Researcher: The surface this nanobody covers on corrinoid adenosyltransferase combines helices, bearing both charged and hydrophobic side chains, with neighbouring loops.

The target is MTKVVTKTGDQGQTALIGGSRVSKGTLRVAAYGEVDELNSCLGLAATHLQDPECKAVVEELQHTLFTLGADLASPAGVEVPRVENSHIDHLEEVMEGLMVDLPPLEEFILPGGGPAGAALHLARTVARRAERTTVLLATEEEVNPAAVIFLNRLSDLLFVLARVANKREGRPETLADFSKKKERR

The starting nanobody is QVQLQESGGGLVQAGGSLRLSCAASGTTLSESRVGWYRQAPGKEREFVATIRKDGRTNYADSVKGRFTISRDNAKNTVYLQMNSLKPEDTAVYYCAVMENPDGGAPQFLWYWGQGTQVTVSS

Folding the sequences together gives this model.
């Protein structure tokens, strides 16, 4: 008969936050696992993208997400490629360049459009989840601060990219229902 | 309803200076990402400068060191100080405002002003 007995509450056990237990190793695995899922979403988007610029942006993002995955999987001091401020600045530059092609957006839209746009909107939401998990990991373990900022900025870029892909590929975007009700009042 | 009003454009000699203003109503610029863009005759619109919610700035290479973006929260106004102006800077300059930046919402809205003409004579 074997009992699992820990000599400290935190070394092999979940930490209680908000009424649930999550081990520190589980959070790290979840964080880089969600980055892997995000990268797969971008891969799906790439199969549908027709616009060469959008396709090139997605391919570049997939390479950077490999770096981010290695970064998140590796504790401080382990020699791996890591996300840097230059990666964040590059996201911003790409987004600024793409936004010049978009008309104003004064009402919310349904996340969709063509297959590429829809896949990019899905990737956007996965990036937001990966950010939340990475933030939570950072409260428990050392995490590269640039990784959190990168994911935060990436979700904005993916929103812009989805809209650009739809526009350039001639796929209409549908206004959200509550926006239509607001217009009719 | 968000409204943006650019002002401060005009005719200036090369080497001169102008300061553009973007005054906003219906939104709070201190909580927004604000950018300046320009479009010269027969050319595509291009990025000039941006100021983020946290105050960090970014500039196009063509204007770096000559232009400065700034924000006056009390007046709900963003400025573009343009120094050492060149004929190549001649364009209509547009202010653009992104609400809920930096993942503040699942989607973000953005608005453009009507533009102000800047003409730099040689």
């Amino acid at each position: 008969m074997t009992k699992v007995v820990t000599k400290t509450g935190d070394q092999g056990q979940t930490a209680l936050i908000g009424g649930s237990r999550v081990s520190k190793g589980t959070l790290r695995v979840a964080a880089y696992g969600e980055v892997d899922e995000l990268n797969s979403c971008l891969g799906l988007a790439a199969t549908h993208l027709q616009d060469p610029e959008c396709k090139a942006v997605v391919e570049e993002l997939q390479h950077t997400l490999f770096t981010l995955g290695a970064d998140l999987a590796s504790p401080a001091g382990v020699e791996v490629p890591r996300v840097e401020n230059s990666h964040i600045d590059h996201l911003e530059e790409v987004m600024e360049g793409l936004m010049v092609d978009l008309p104003p957006l004064e009402e919310f839209i349904l996340p969709g459009g063509g297959p590429a746009g829809a896949a990019l909107h899905l990737a956007r939401t996965v990036a937001r989840r990966a950010e939340r998990t990475t933030v939570l990991l950072a409260t428990e373990e050392e995490v590269n601060p640039a990784a959190v900022i990168f994911l935060n900025r990436l979700s904005d870029l993916l929103f812009v990219l989805a809209r650009v892909a739809n526009k350039r590929e001639g796929r209409p975007e549908t206004l959200a229902d509550f926006s239509k009700k607001k217009e009719r009042r | 309803q968000v409204q943006l009003q650019e002002s401060g454009g005009g005719l200036v000699q090369a080497g001169g200076s102008l300061r553009l203003s973007c005054a906003a109503s219906g939104t709070t610029l201190s909580e927004s990402r604000v950018g300046w863009y320009r479009q010269a005759p027969g050319k595509e619109r291009e990025f000039v400068a941006t100021i983020r919610k946290d105050g960090r700035t970014n500039y196009a290479d063509s204007v770096k060191g000559r232009f400065t973006i700034s924000r006056d929260n009390a007046k709900n106004t963003v400025y573009l100080q343009m120094n050492s102006l060149k004929p190549e800077d001649t364009a209509v300059y547009y202010c653009a405002v992104m609400e809920n930046p930096d993942g503040g919402a699942p989607q973000f809205l953005w608005y453009w002003g009507q533009g102000t003409q800047v003409t730099v004579s040689s």

Modeller: All structures and effects here are computed, with outcomes resting on a prediction model's interface score rather than on measurement. Numbering runs sequentially along each chain, without an antibody scheme. The best design so far is the template.

Researcher: What does the swap N58->R in CDR2 do?

Modeller: N58 only grazes target E93. The variant is inferior by the score. R58 lies against target E96, but binder Y37 and T50 lose their contacts with that glutamate, perhaps a poor exchange.

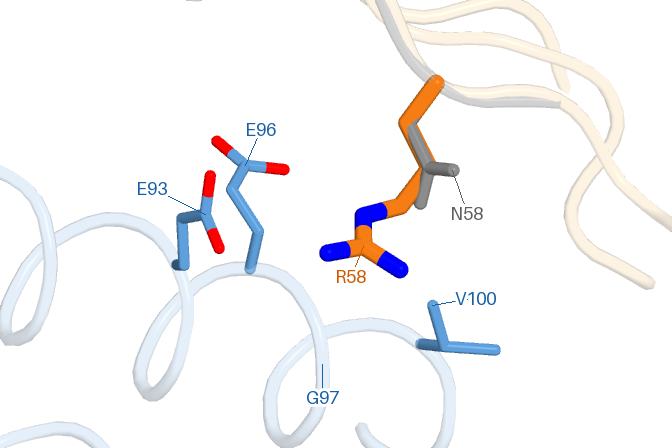
N58->R near target E93, E96, G97 and V100, with the old binder overlaid on the new pose, the old side chain gray, the new orange and target residues blue. Throughout, dashed lines are the polar contacts of just the one model drawn; the text counts only contacts that most of the models share.

Researcher: And M98->G in CDR3?

Modeller: M98 rests on target M95 and M99. The modelled interaction gets weaker. Glycine has no side chain to cover those methionines, and binder D102 loses its bonds too, so M98 probably also supports the loop.

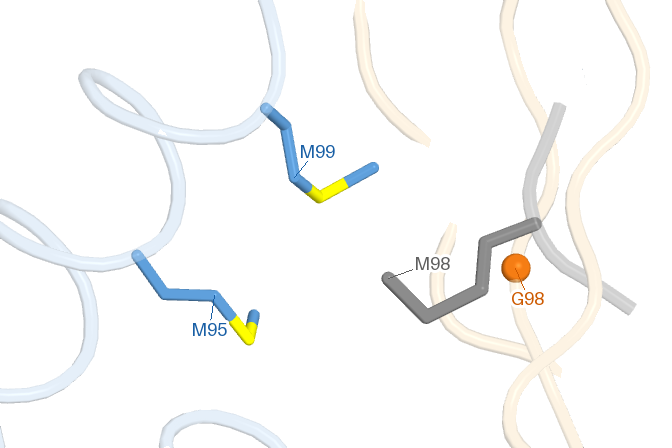
M98->G beside target M95 and M99.

Researcher: What about G103->W/L109->N, both in CDR3?

Modeller: G103 makes backbone hydrogen bonds to target R128 and D156, while L109 lies along target L105 to F108. The calculation disfavors the pair. W103 reaches target R128, E131 and R132, N109 keeps only target F108, and the binder shifts. Added bulk or lost hydrophobic packing could be responsible.

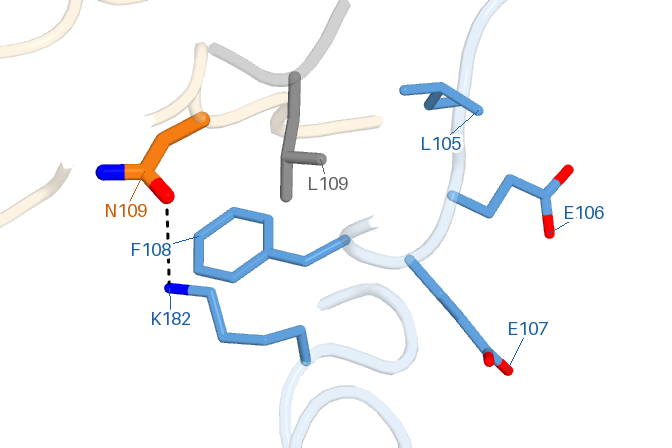
L109->N with target L105 to F108 and K182.

Researcher: How does D102->H in CDR3 fare?

Modeller: D102 forms a salt bridge with target R153 and backbone hydrogen bonds with N152 and D156, despite sharing the latter's charge. The swap is predicted to impair binding. H102 finds no lasting partner, suggesting that aspartate helps pin the loop here.

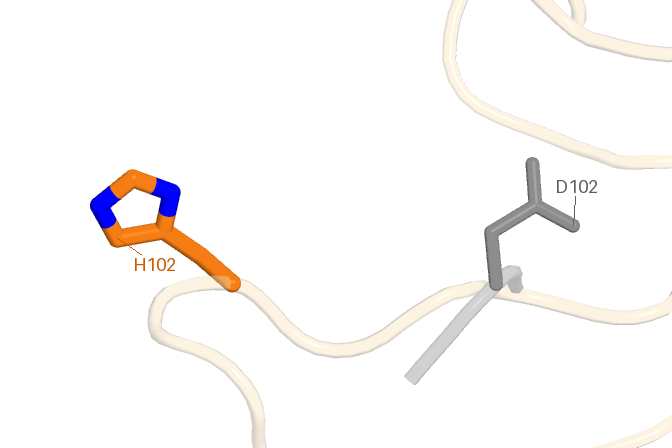
D102->H, with the old binder overlaid on the new pose and no target residue near enough to draw.

Researcher: What happens with R52->V/G103->A?

Modeller: R52, in CDR2, pairs with target E92 near the like-charged R153, and G103 has its backbone bonds. This variant is inferior by the score. V52 merely brushes R153, A103 disengages, and binder D102 loses its bonds. Either swap might cause the decline.

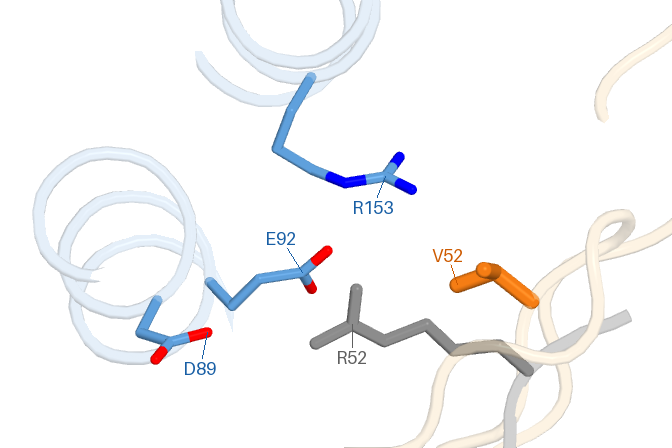
R52->V with target D89, E92 and R153.

Researcher: And S30->R/N58->R?

Modeller: S30, in CDR1, has no stable contact, and N58 skims target E93. The pair is predicted to improve binding and becomes the template. R58 lies across target E92, E93 and E96, forming a salt bridge with E96, which suits this acidic patch. Since N58->R alone is disfavored, R30 apparently matters, but it has no steady partner, so contacts don't explain how.

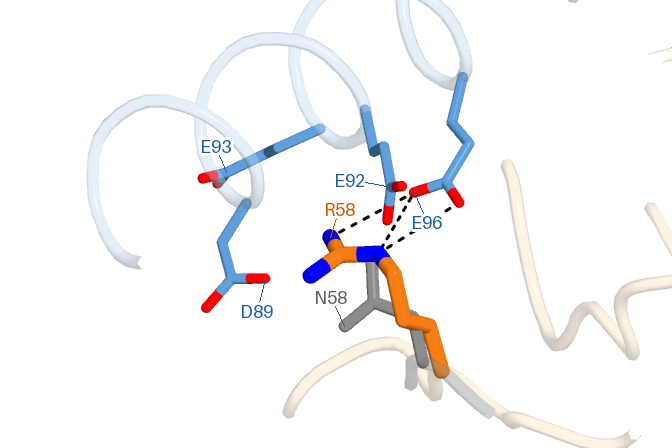
N58->R with target D89, E92, E93 and E96.

Researcher: What of R52->F/R56->D/L109->T?

Modeller: R52 pairs with target E92, R56 in CDR2 sits near target R153, and L109 lines the target loop. The modelled interaction weakens. D56 gains a salt bridge with R153, but F52 cannot pair with E92, T109 retains only target F108, and the pose moves. The losses seem to outweigh the new charge pair.

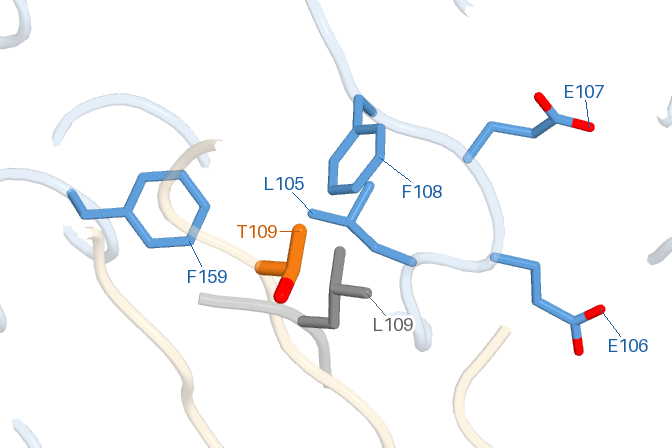
L109->T with target L105 to F108 and F159.

Researcher: What does M98->R do?

Modeller: M98 covers target M95 and M99. The swap is disfavored by the calculation. R98 keeps both contacts and pairs with target D156, but binder D102 loses its salt bridge to target R153, possibly cancelling the gain.

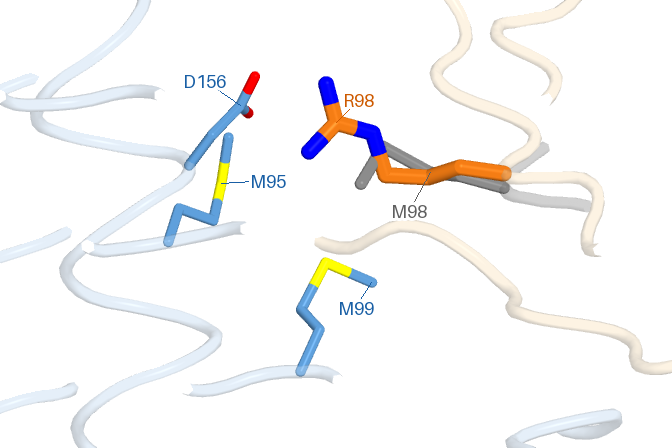
M98->R with target M95, M99 and D156.

Researcher: And R33->H/D102->K/W110->A?

Modeller: R33, in CDR1, pairs with target E96, and D102 with target R153. W110, in CDR3, touches target M99 and bonds to L105 backbone to backbone. The variant is far inferior by the score. No reliable pose emerges, so blame cannot be assigned, though a charge reversal beside R153 and the loss of a large hydrophobic group are plausible costs.

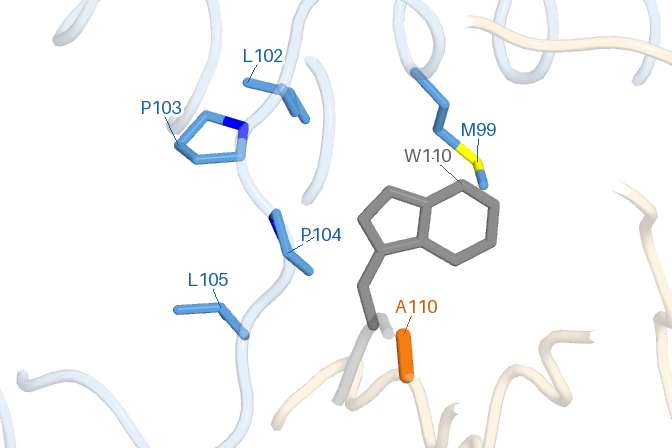
W110->A with target M99 and L102 to L105.

Researcher: How about P106->G in CDR3?

Modeller: P106 rests on target R128, and its backbone hydrogen-bonds to R124. The swap is predicted to impair binding. G106 only grazes these residues and target F159, the binder shifts, and its R52 trades target E92 for E96. Added flexibility may unsettle this template's loop.

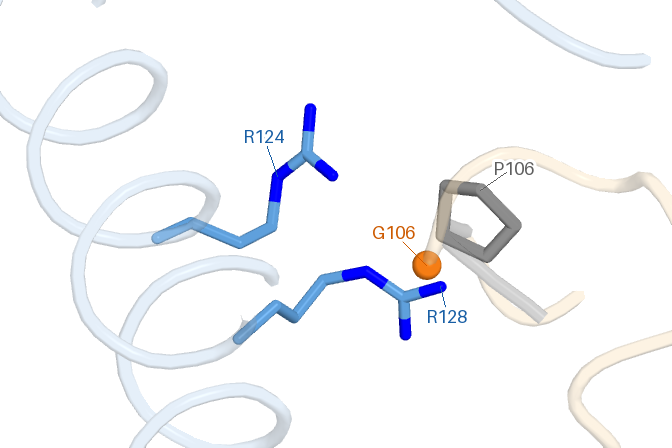
P106->G beside target R124 and R128.

Researcher: What about M98->R/G104->H?

Modeller: M98 sits on the target methionines, while G104, in CDR3, has no regular contact. The modelled interaction gets much weaker. R98 pairs with target D156 but leaves the methionines, H104 hardly reaches target R128, and binder D102 loses its bonds. The drop exceeds that for M98->R alone, so histidine seems to fit poorly in this setting.

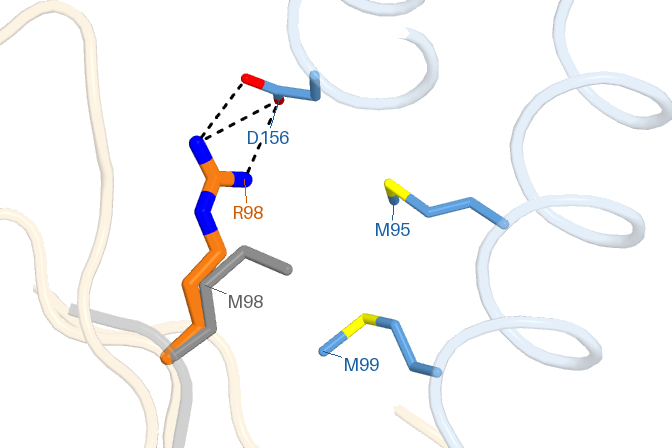
M98->R near target M95, M99 and D156.

Researcher: And W110->L?

Modeller: W110 contacts target M99 and the L105 backbone. The calculation favors this swap, and it is carried forward. L110 preserves both contacts and adds target L102, so the smaller hydrophobic side chain may nestle better here.

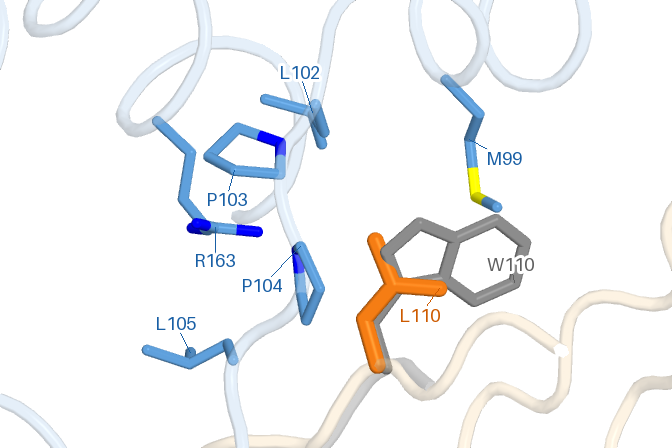
W110->L with target M99, L102 to L105 and R163.

Researcher: What comes of R33->K/G104->H/P106->G?

Modeller: R33 touches target M95 and pairs with E96, G104 has no steady partner, and P106 bonds to target R124. The variant is superior by the score and becomes the template. K33 pairs with target E92, H104 settles against target F108 and F178, and G106 makes only glancing contacts. Both CDR3 swaps appear in disfavored variants, so context matters. Glycine may let histidine reach the aromatic rings, but no swap is isolated.

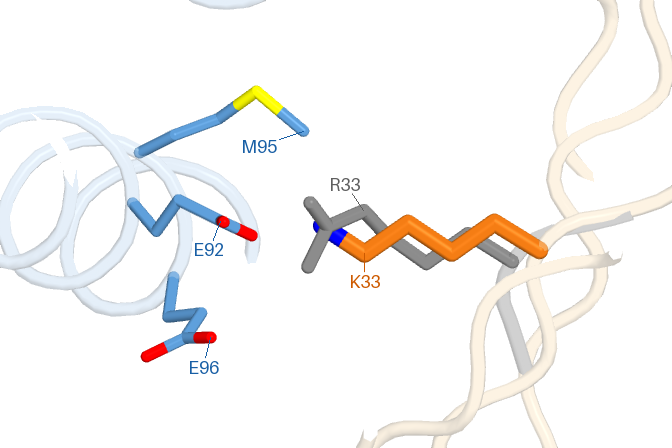
R33->K with target E92, M95 and E96.

Researcher: And G103->L/F108->L?

Modeller: G103 now just brushes target R128, while binder F108, in CDR3, lies on target D156, F159 and V160. Predicted binding is about unchanged, so the template stays. L103 makes a backbone hydrogen bond to R128 and L108 loses V160, changes that may offset each other.

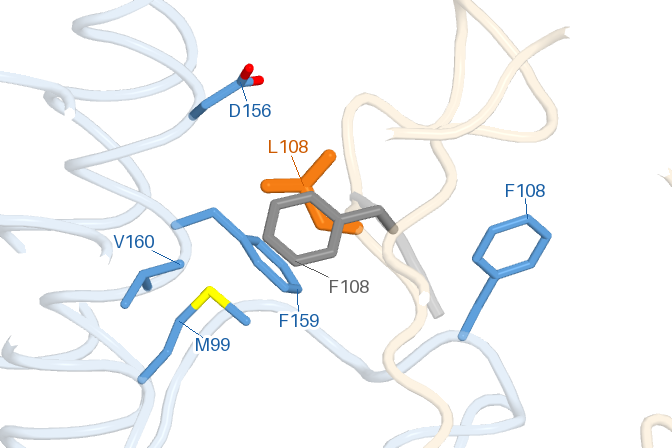
Binder F108->L with target M99, F108, D156, F159 and V160.

Researcher: What about R52->T/M98->R/A105->P?

Modeller: R52 now pairs with target E92 and D156, M98 covers the methionines, and A105, in CDR3, bonds through its backbone to target R124. The score is essentially level, and the template stays. T52 disengages and P105 only skims R124, while R98 keeps the methionines and pairs with D156, perhaps standing in for R52.

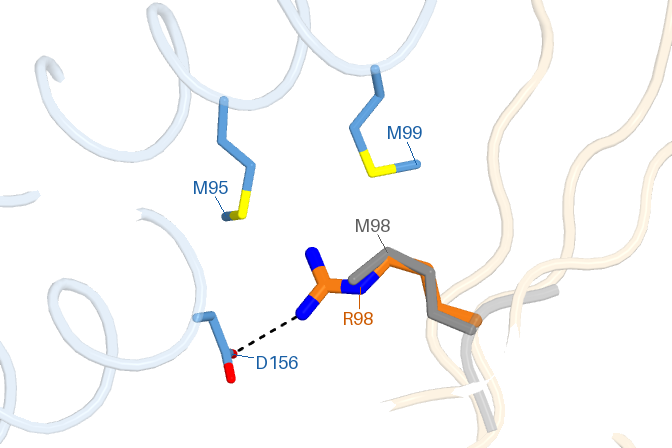
M98->R beside target M95, M99 and D156.

Researcher: Which design is best overall?

Modeller: The one carrying S30->R/R33->K/N58->R/G104->H/P106->G/W110->L. It is far superior to the start by the score, with a confidently predicted interface.

Its sequence is QVQLQESGGGLVQAGGSLRLSCAASGTTLRESKVGWYRQAPGKEREFVATIRKDGRTRYADSVKGRFTISRDNAKNTVYLQMNSLKPEDTAVYYCAVMENPDGHAGQFLLYWGQGTQVTVSS

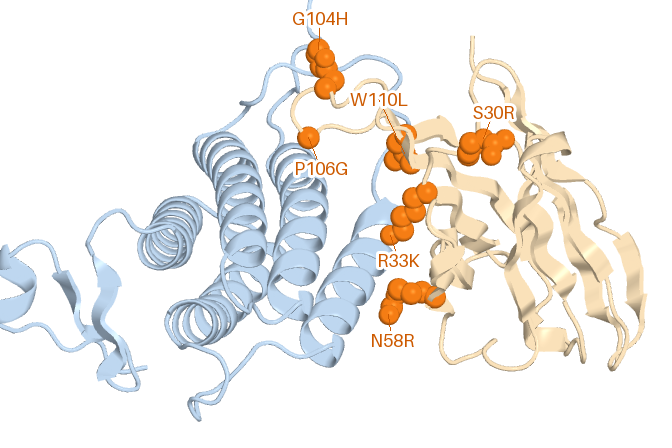
The final complex, with the target pale blue, the binder pale orange and side chains that differ from the start as orange spheres.

Researcher: What does this target want from a binder?

Modeller: The predictions favor positive side chains at binder 33, 52 and 58, facing target D89, E92, E96 and D156, with R58 accompanied by R30. They favor hydrophobic coverage: M98 on target M95 and M99, phenylalanine or possibly leucine at 108 on target F159, and leucines at 109 and 110 along the target loop. Binder Q107 and L110 hydrogen-bond to that loop's backbone, and H104, in the company of K33 and G106, meets target F108 and F178.

They argue against glycine at 98 and histidine at 102 and, less certainly, small polar residues at 109. A new salt bridge is no guarantee of a gain, and loop swaps are best judged in combination.